# Shaping a minibinder against a Bacteroidota phosphohydrolase

Our target is a phosphohydrolase from unclassified Bacteroidota.

Target sequence: MSSQHTAVASIVYRAGWGDPVVAAAYLHDAIEDMNRHGRRLRRKQLRDAVGTEVARLVAQVSEEKLDEDGQMRPWRARKEGYLESIRTARPEAAAISLADKIHNLWSINQSLDAGEAIFDALSGDAEAQHWFHQSVLDASLTHDDERLPPMRERLRQEIERLDTQVT

Starting binder: DDEVDKIFARLLAALAKVSILISEELARRILKFVIKLFSPDDADDFSDEDFSKMLKKLKEQGAENPGDFNLDDFLKEFKKQ

Co-folded model of the target and the binder:
Amino acid sequence: MSSQHTAVASIVYRAGWGDPVVAAAYLHDAIEDMNRHGRRLRRKQLRDAVGTEVARLVAQVSEEKLDEDGQMRPWRARKEGYLESIRTARPEAAAISLADKIHNLWSINQSLDAGEAIFDALSGDAEAQHWFHQSVLDASLTHDDERLPPMRERLRQEIERLDTQVT
Amino acid sequence: DDEVDKIFARLLAALAKVSILISEELARRILKFVIKLFSPDDADDFSDEDFSKMLKKLKEQGAENPGDFNLDDFLKEFKKQ
């Protein structure tokens, strides 16, 4: 099927989310890919291109990685900031975050099923991955949109899948 | 160079698939944005109609050969100069 670059957009689309959410999911993945290769983007450029609503969603699902001095923030601090953003943002941002975690954990679980040493390549071990994915699910509970419960259940299933493979 | 071409190809291949899920206007704006990131001078010379044609071709080519996008080759057909 399609590559992981389209998976998050497809997940939010199938969950019933509209154009701004689907577009923001695509752009978030695109921007992350570019950032890994040193091609930094300015927020005004994005807003001018796709409008305030899409740009705001992209910003709300983006992790703040650097401190005031330009140094990489500790992993846990980055994740706590991300979780707080999910709790306080709009349901649309929570949907993108849930979709991203569904795909990420599904990919991890596929690799584990295949016997791959996936945790050598990840930024955290299995316990850290469980904590973070569960925390995203929990953070989304501040939102009462009817499209979110099926997404949470899908993420819960992948978390359970992870637990059975690493316990 | 080779790394930049790979990033561009990935972004266009993904956009080809995503563009059928959203309005044409939004897909066109995103395409312009992506092209501007990799070829800013060229992006400003294209009209909205040019982007619509590019989007149509992207959907056709992306469905057939997702890994074959090259920036210069993709844009050549639409440059008027």
């Amino acid at each position: 099927m399609s590559s992981q670059h389209t998976a998050v957009a497809s997940i939010v689309y199938r969950a019933g989310w509209g154009d701004p959410v689907v577009a923001a999911a695509y752009l978030h993945d695109a921007i992350e890919d570019m950032n890994r290769h040193g091609r930094r983007l300015r927020r005004k450029q994005l807003r001018d291109a796709v409008g305030t609503e899409v740009a705001r969603l992209v910003a709300q699902v983006s992790e703040e990685k650097l401190d005031e001095d330009g140094q990489m923030r500790p992993w846990r601090a980055r994740k706590e900031g991300y979780l707080e953003s999910i709790r306080t943002a709009r349901p649309e941002a929570a949907a993108i975050s849930l979709a991203d975690k569904i795909h990420n954990l599904w990919s991890i679980n596929q690799s584990l099923d295949a016997g791959e040493a996936i945790f050598d390549a990840l930024s955290g071990d299995a316990e850290a991955q469980h904590w973070f994915h569960q925390s995203v699910l929990d953070a989304s509970l501040t939102h009462d949109d009817e499209r979110l419960p099926p997404m949470r259940e899908r993420l819960r299933q992948e978390i359970e899948r992870l637990d059975t493979q690493v316990t | 160079d080779d790394e930049v071409d790979k990033i561009f190809a990935r972004l266009l291949a993904a956009l080809a698939k995503v563009s059928i899920l959203i309005s044409e206007e939004l897909a066109r704006r995103i395409l312009k944005f992506v092209i501007k990131l990799f070829s800013p001078d060229d992006a400003d010379d294209f009209s909205d109609e040019d982007f619509s044609k590019m989007l149509k071709k992207l959907k056709e080519q992306g469905a057939e050969n997702p890994g074959d996008f090259n920036l210069d080759d993709f844009l050549k057909e639409f440059k008027k100069q």

Every structure and effect here comes from computational prediction, not measurement.

## The binder's two contact helices

We begin with V18R/L37M/F38Y, after which the binder is predicted to hold the target far more loosely than the starting design does. Originally, binder V18 rests against target T6, A9 and Y26, while binder L37 and F38 meet target M34. The variant cannot be placed reliably. A charge in valine's snug site may be costly, but we cannot separate the three substitutions.

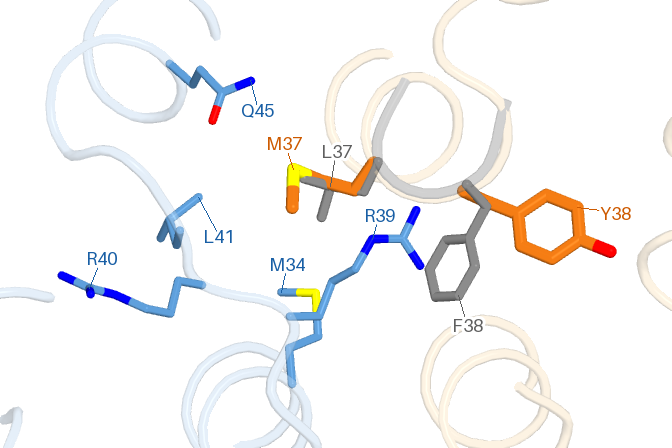
L37M/F38Y near target M34, R39 and L41, with old side chains gray, new ones orange and target residues blue. Dashes in these pictures mark polar contacts in a single prediction; the description keeps to bonds found in a majority of the models.

After L11W/R29Y/K36Q, again on the starting design, predicted affinity is much lower. Binder L11 lies against target A30 and M34; tryptophan leaves M34 and hydrogen-bonds to target D33, which loses its salt bridge to binder R10. Binder Y29 and Q36 only graze the target. Perhaps the big ring disrupts its neighbours.

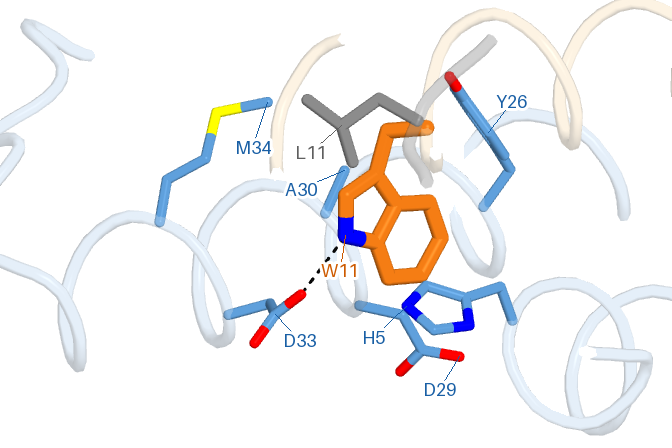
L11W among target H5, Y26, A30 and D33.

As a result of A14G/L37Q, computed affinity increases. Glycine gives up most of alanine's contact with target H5 and Y26. Glutamine, like leucine, touches target M34 and makes a backbone hydrogen bond with target R39. These contacts don't explain the gain, but we carry both substitutions forward as our working design.

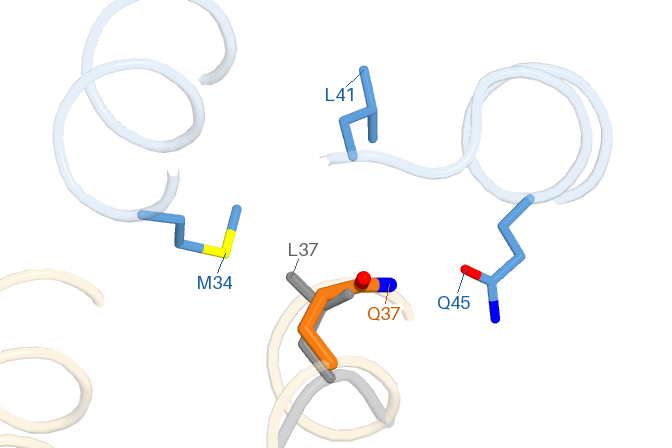
L37Q beside target M34, L41 and Q45.

With L11F/L21V, the modelled hold is looser than the working design's. Binder F11 adds packing against target Y26, while binder I30 loses its contacts with target A23 and Y26. The shorter V21 keeps target Y13 but no longer reaches V22. Either substitution could be responsible.

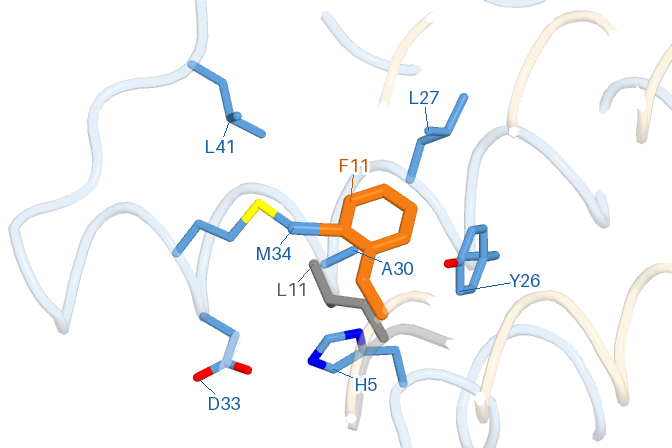
L11F among target Y26, A30 and M34.

## The connecting loop and the helix ends

After E3A/I22R, expected affinity is much lower. Alanine removes binder E3's hydrogen bond and packing with target H37. In the binder's loop, I22 lies against target D19 and V22, whereas arginine makes just a backbone hydrogen bond with D19. Notice that neighbouring opposite charges need not form a salt bridge.

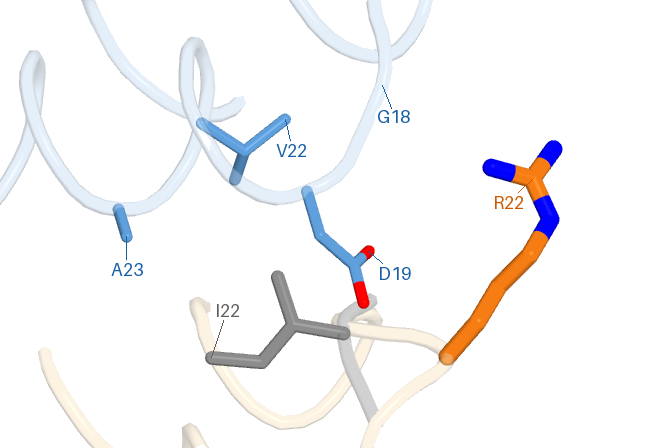
I22R near target D19 and V22.

L21W/F38V decreases predicted affinity. Tryptophan keeps leucine's contacts with target Y13 and V22 and adds A9 and S10, but valine drops phenylalanine's contacts with target M34 and R39. Binder R10 also loses its salt bridge. Those losses plausibly outweigh the new packing.

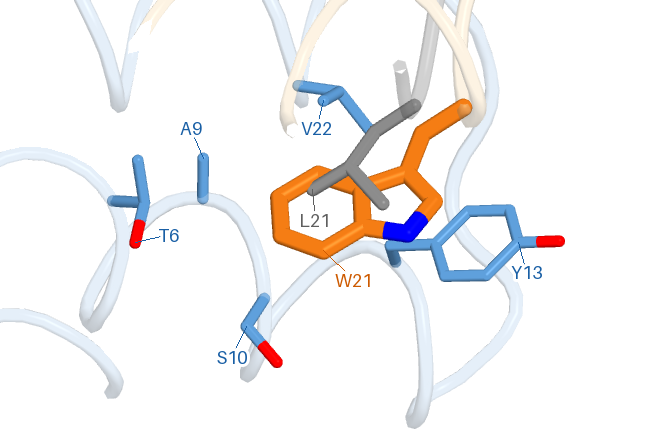
L21W beside target A9, S10, Y13 and V22.

After F33G/K36L/F38W, the binder is expected to grip far more loosely than the working design. Binder F33 spans target L27, L41, Q45, L46 and A49, a largely hydrophobic patch that glycine cannot cover. Binder L36 picks up target L41 and Q45, W38 moves to target R36, and the whole binder shifts. The missing ring at 33 is a likely cause, though it isn't tested alone.

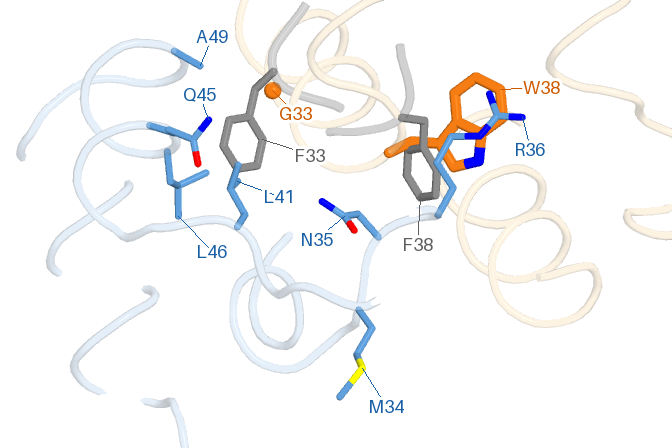
F33G/F38W with target R36, L41, L46 and A49.

With E3K/I22A, computed affinity is lower. Binder K3 loses glutamate's hydrogen bond to target H37. Binder A22 still touches target D19 and V22, but its neighbours suffer: L21 loses target V22, and S23 its backbone hydrogen bond with target D19. Isoleucine may help seat this loop, although position 3 has again changed alongside it.

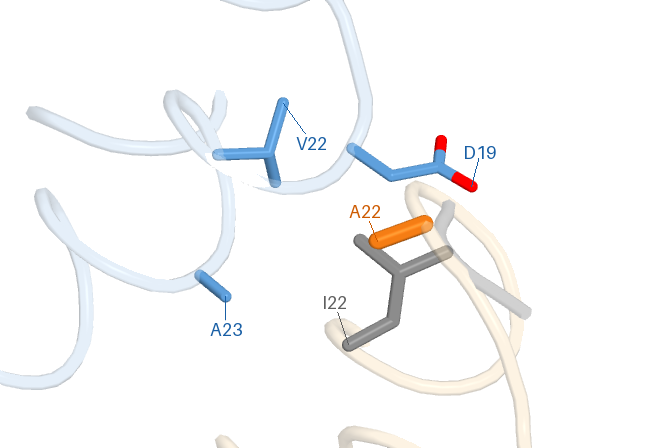
I22A near target D19, V22 and A23.

## Along the target surface from D19 to H37

As a result of L11F/V34Q, modelled affinity decreases. Phenylalanine keeps leucine's contacts and adds target H5, and glutamine hydrogen-bonds to target Y26, which valine only brushes. Yet binder I30 loses target A23, and binder F38 loses target M34. Local gains may come at the expense of the surrounding fit.

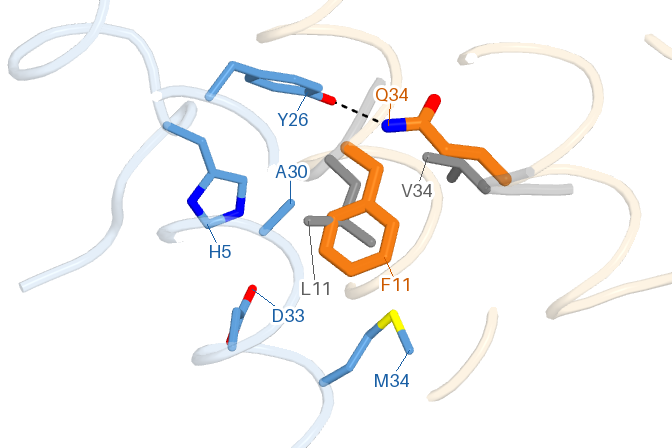
L11F/V34Q around target H5, Y26 and M34.

After G14I/L26D, the predicted hold is far weaker than the working design's. Binder G14 sits just within reach of target Y26, and binder L26 rests on target D19 and A23. We have no dependable structure for the variant. Aspartate might repel target D19, or isoleucine might crowd target Y26.

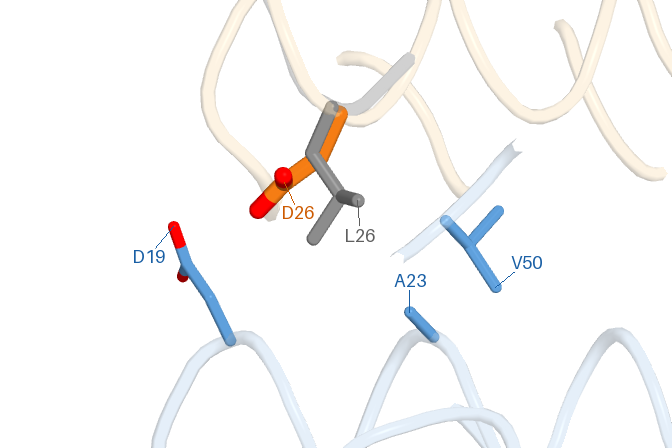
L26D, laid onto the working design's pose, near target D19, A23 and V50.

With V4I/I7T, expected affinity is about the same. Binder position 4 skims target R39 either way. Threonine makes less contact with target H37 than isoleucine does, but binder R10 gains a hydrogen bond to that histidine, which may compensate. We keep the working design.

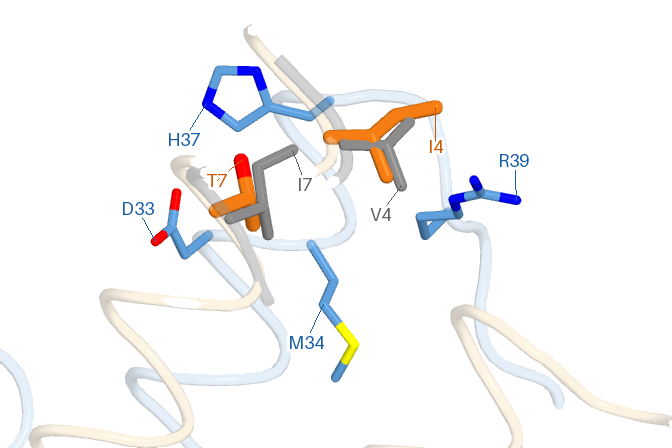
V4I/I7T near target D33, H37 and R39.

Under L21Y/I30V, predicted affinity roughly holds. Tyrosine retains target Y13 and V22 and adds S10; valine retains target Y26 and L27 and gives up A23. Both sites seem to tolerate a change in size, unless the effects cancel. Neither substitution goes forward.

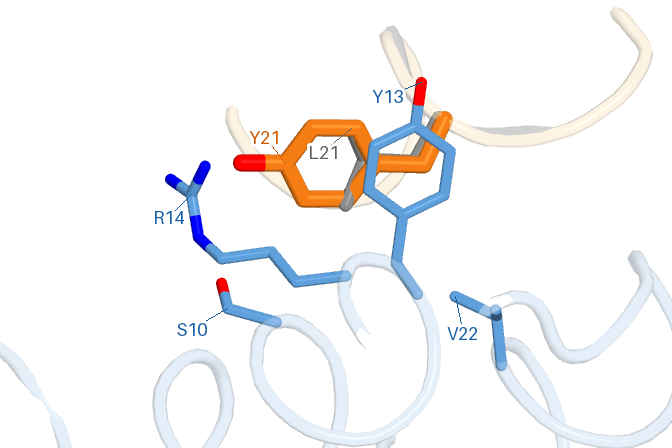
L21Y beside target S10, Y13 and V22.

After L11I/R29K, the modelled grip is about as tight as the working design's, so we leave these too. Isoleucine reproduces leucine's packing with target A30 and M34 and its backbone hydrogen bond with target Y26, as suits a similarly sized aliphatic residue. Lysine has less contact with target A49 than arginine does, at no evident cost.

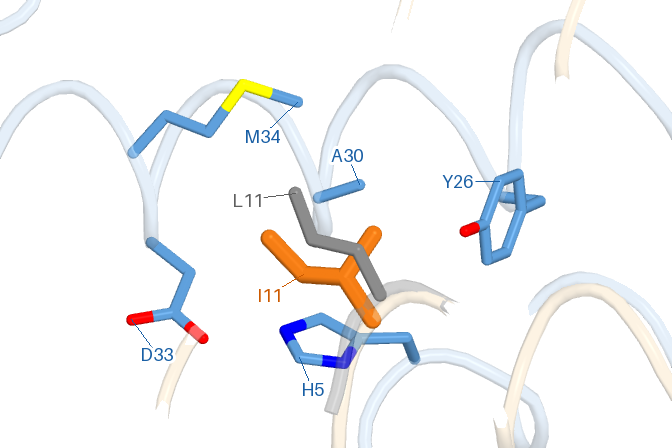
L11I among target Y26, A30 and M34.

With I7L/S23P/A63T, computed affinity is higher. Binder I7 lies against only target H37, while leucine, branching farther from the backbone, also reaches D33 and M34. Proline trades serine's backbone hydrogen bond with target D19 for packing, and may stiffen the loop. Binder position 63 makes no lasting contact either way. Elsewhere, binder I22 loses target D19, and binder F38 loses target M34. We cannot credit any one substitution, and all three join the working design.

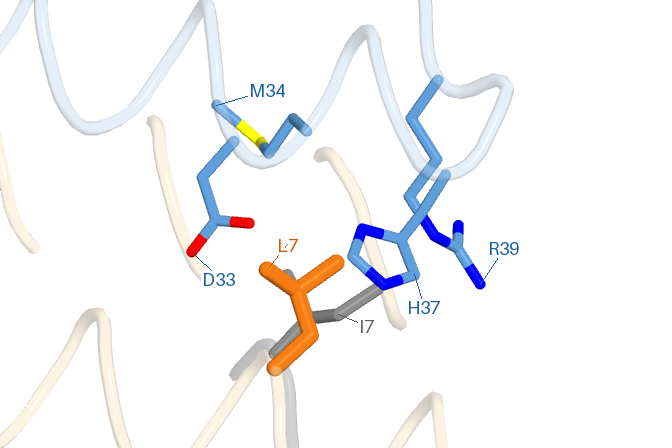
I7L beside target D33, M34 and H37.

## Around target Y26, Q45 and A49

As a result of L11F/V18I/R29F, predicted affinity falls sharply. In the working design, binder L11 contacts target H5, A30 and M34, binder V18 meets target T6 and Y26, and binder R29 hydrogen-bonds to the backbone of target A49. The variant's placement is uncertain, so we can only suspect crowding at 11 and 18, or phenylalanine's inability to replace arginine's hydrogen bond.

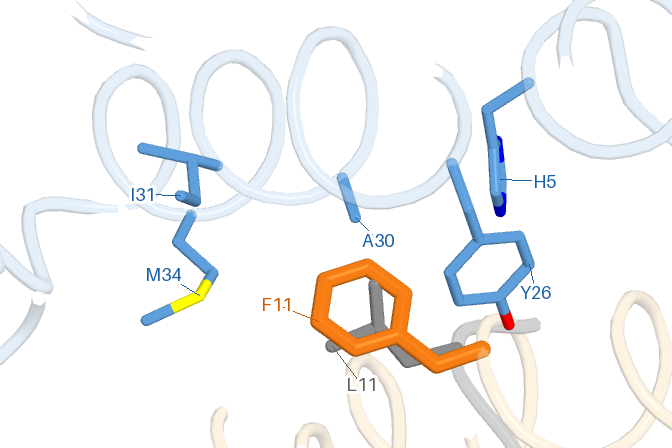
L11F near target H5, Y26, A30 and M34.

After L15V/K36H, the binder is predicted to hold on about as tightly as the working design, which stays unchanged. Valine, like leucine, rests on target Y26. Histidine hydrogen-bonds to target Q45, which lysine hardly reaches, while binder V18 loses target T6. These small changes may offset one another.

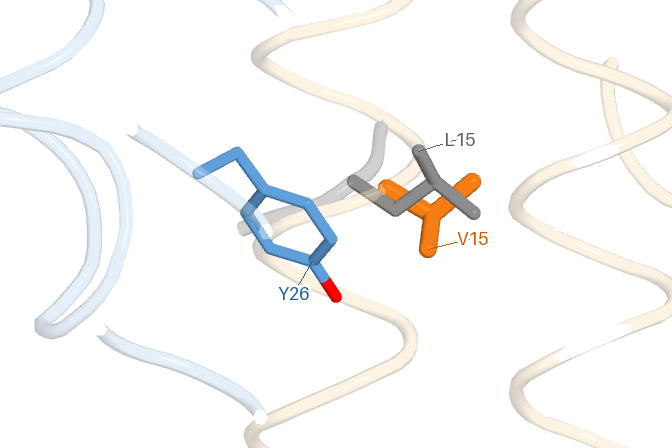
L15V beside target Y26.

## What this target wants

Our best predicted design carries I7L/A14G/S23P/L37Q/A63T.

Final binder: DDEVDKLFARLLAGLAKVSILIPEELARRILKFVIKQFSPDDADDFSDEDFSKMLKKLKEQGTENPGDFNLDDFLKEFKKQ

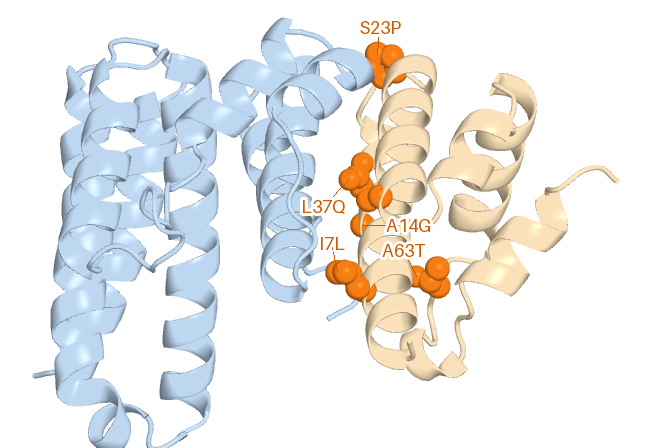
The final complex, with the target pale blue, the binder pale orange and side chains that differ from the start as orange spheres.

The predictions favor a mostly hydrophobic face with closely fitted side chains. On the binder's first helix, that means leucine at 7 against target D33, M34 and H37, leucine or isoleucine at 11 against target A30 and M34, and compact aliphatic residues at 15 and 18 beside target Y26. Binder R10 supplies a salt bridge to target D33, and position 21 accepts leucine or tyrosine against target Y13 and V22.

In the binder's loop and second helix, they favor nonpolar residues at 22, 26 and 30, and the F33 ring on the patch around target L27, L41 and L46. Binder G14, P23 and Q37, like L7, are favored as parts of combinations, with their separate contributions unknown.

The predictions argue against aromatic residues at binder position 11, charges at 18, 22 or 26, and stripping the rings from 33 or 38. Both designs that replace binder E3 also fare worse. Each warning rests on substitutions made together, but they share a lesson: judge a new contact by what happens to the contacts around it.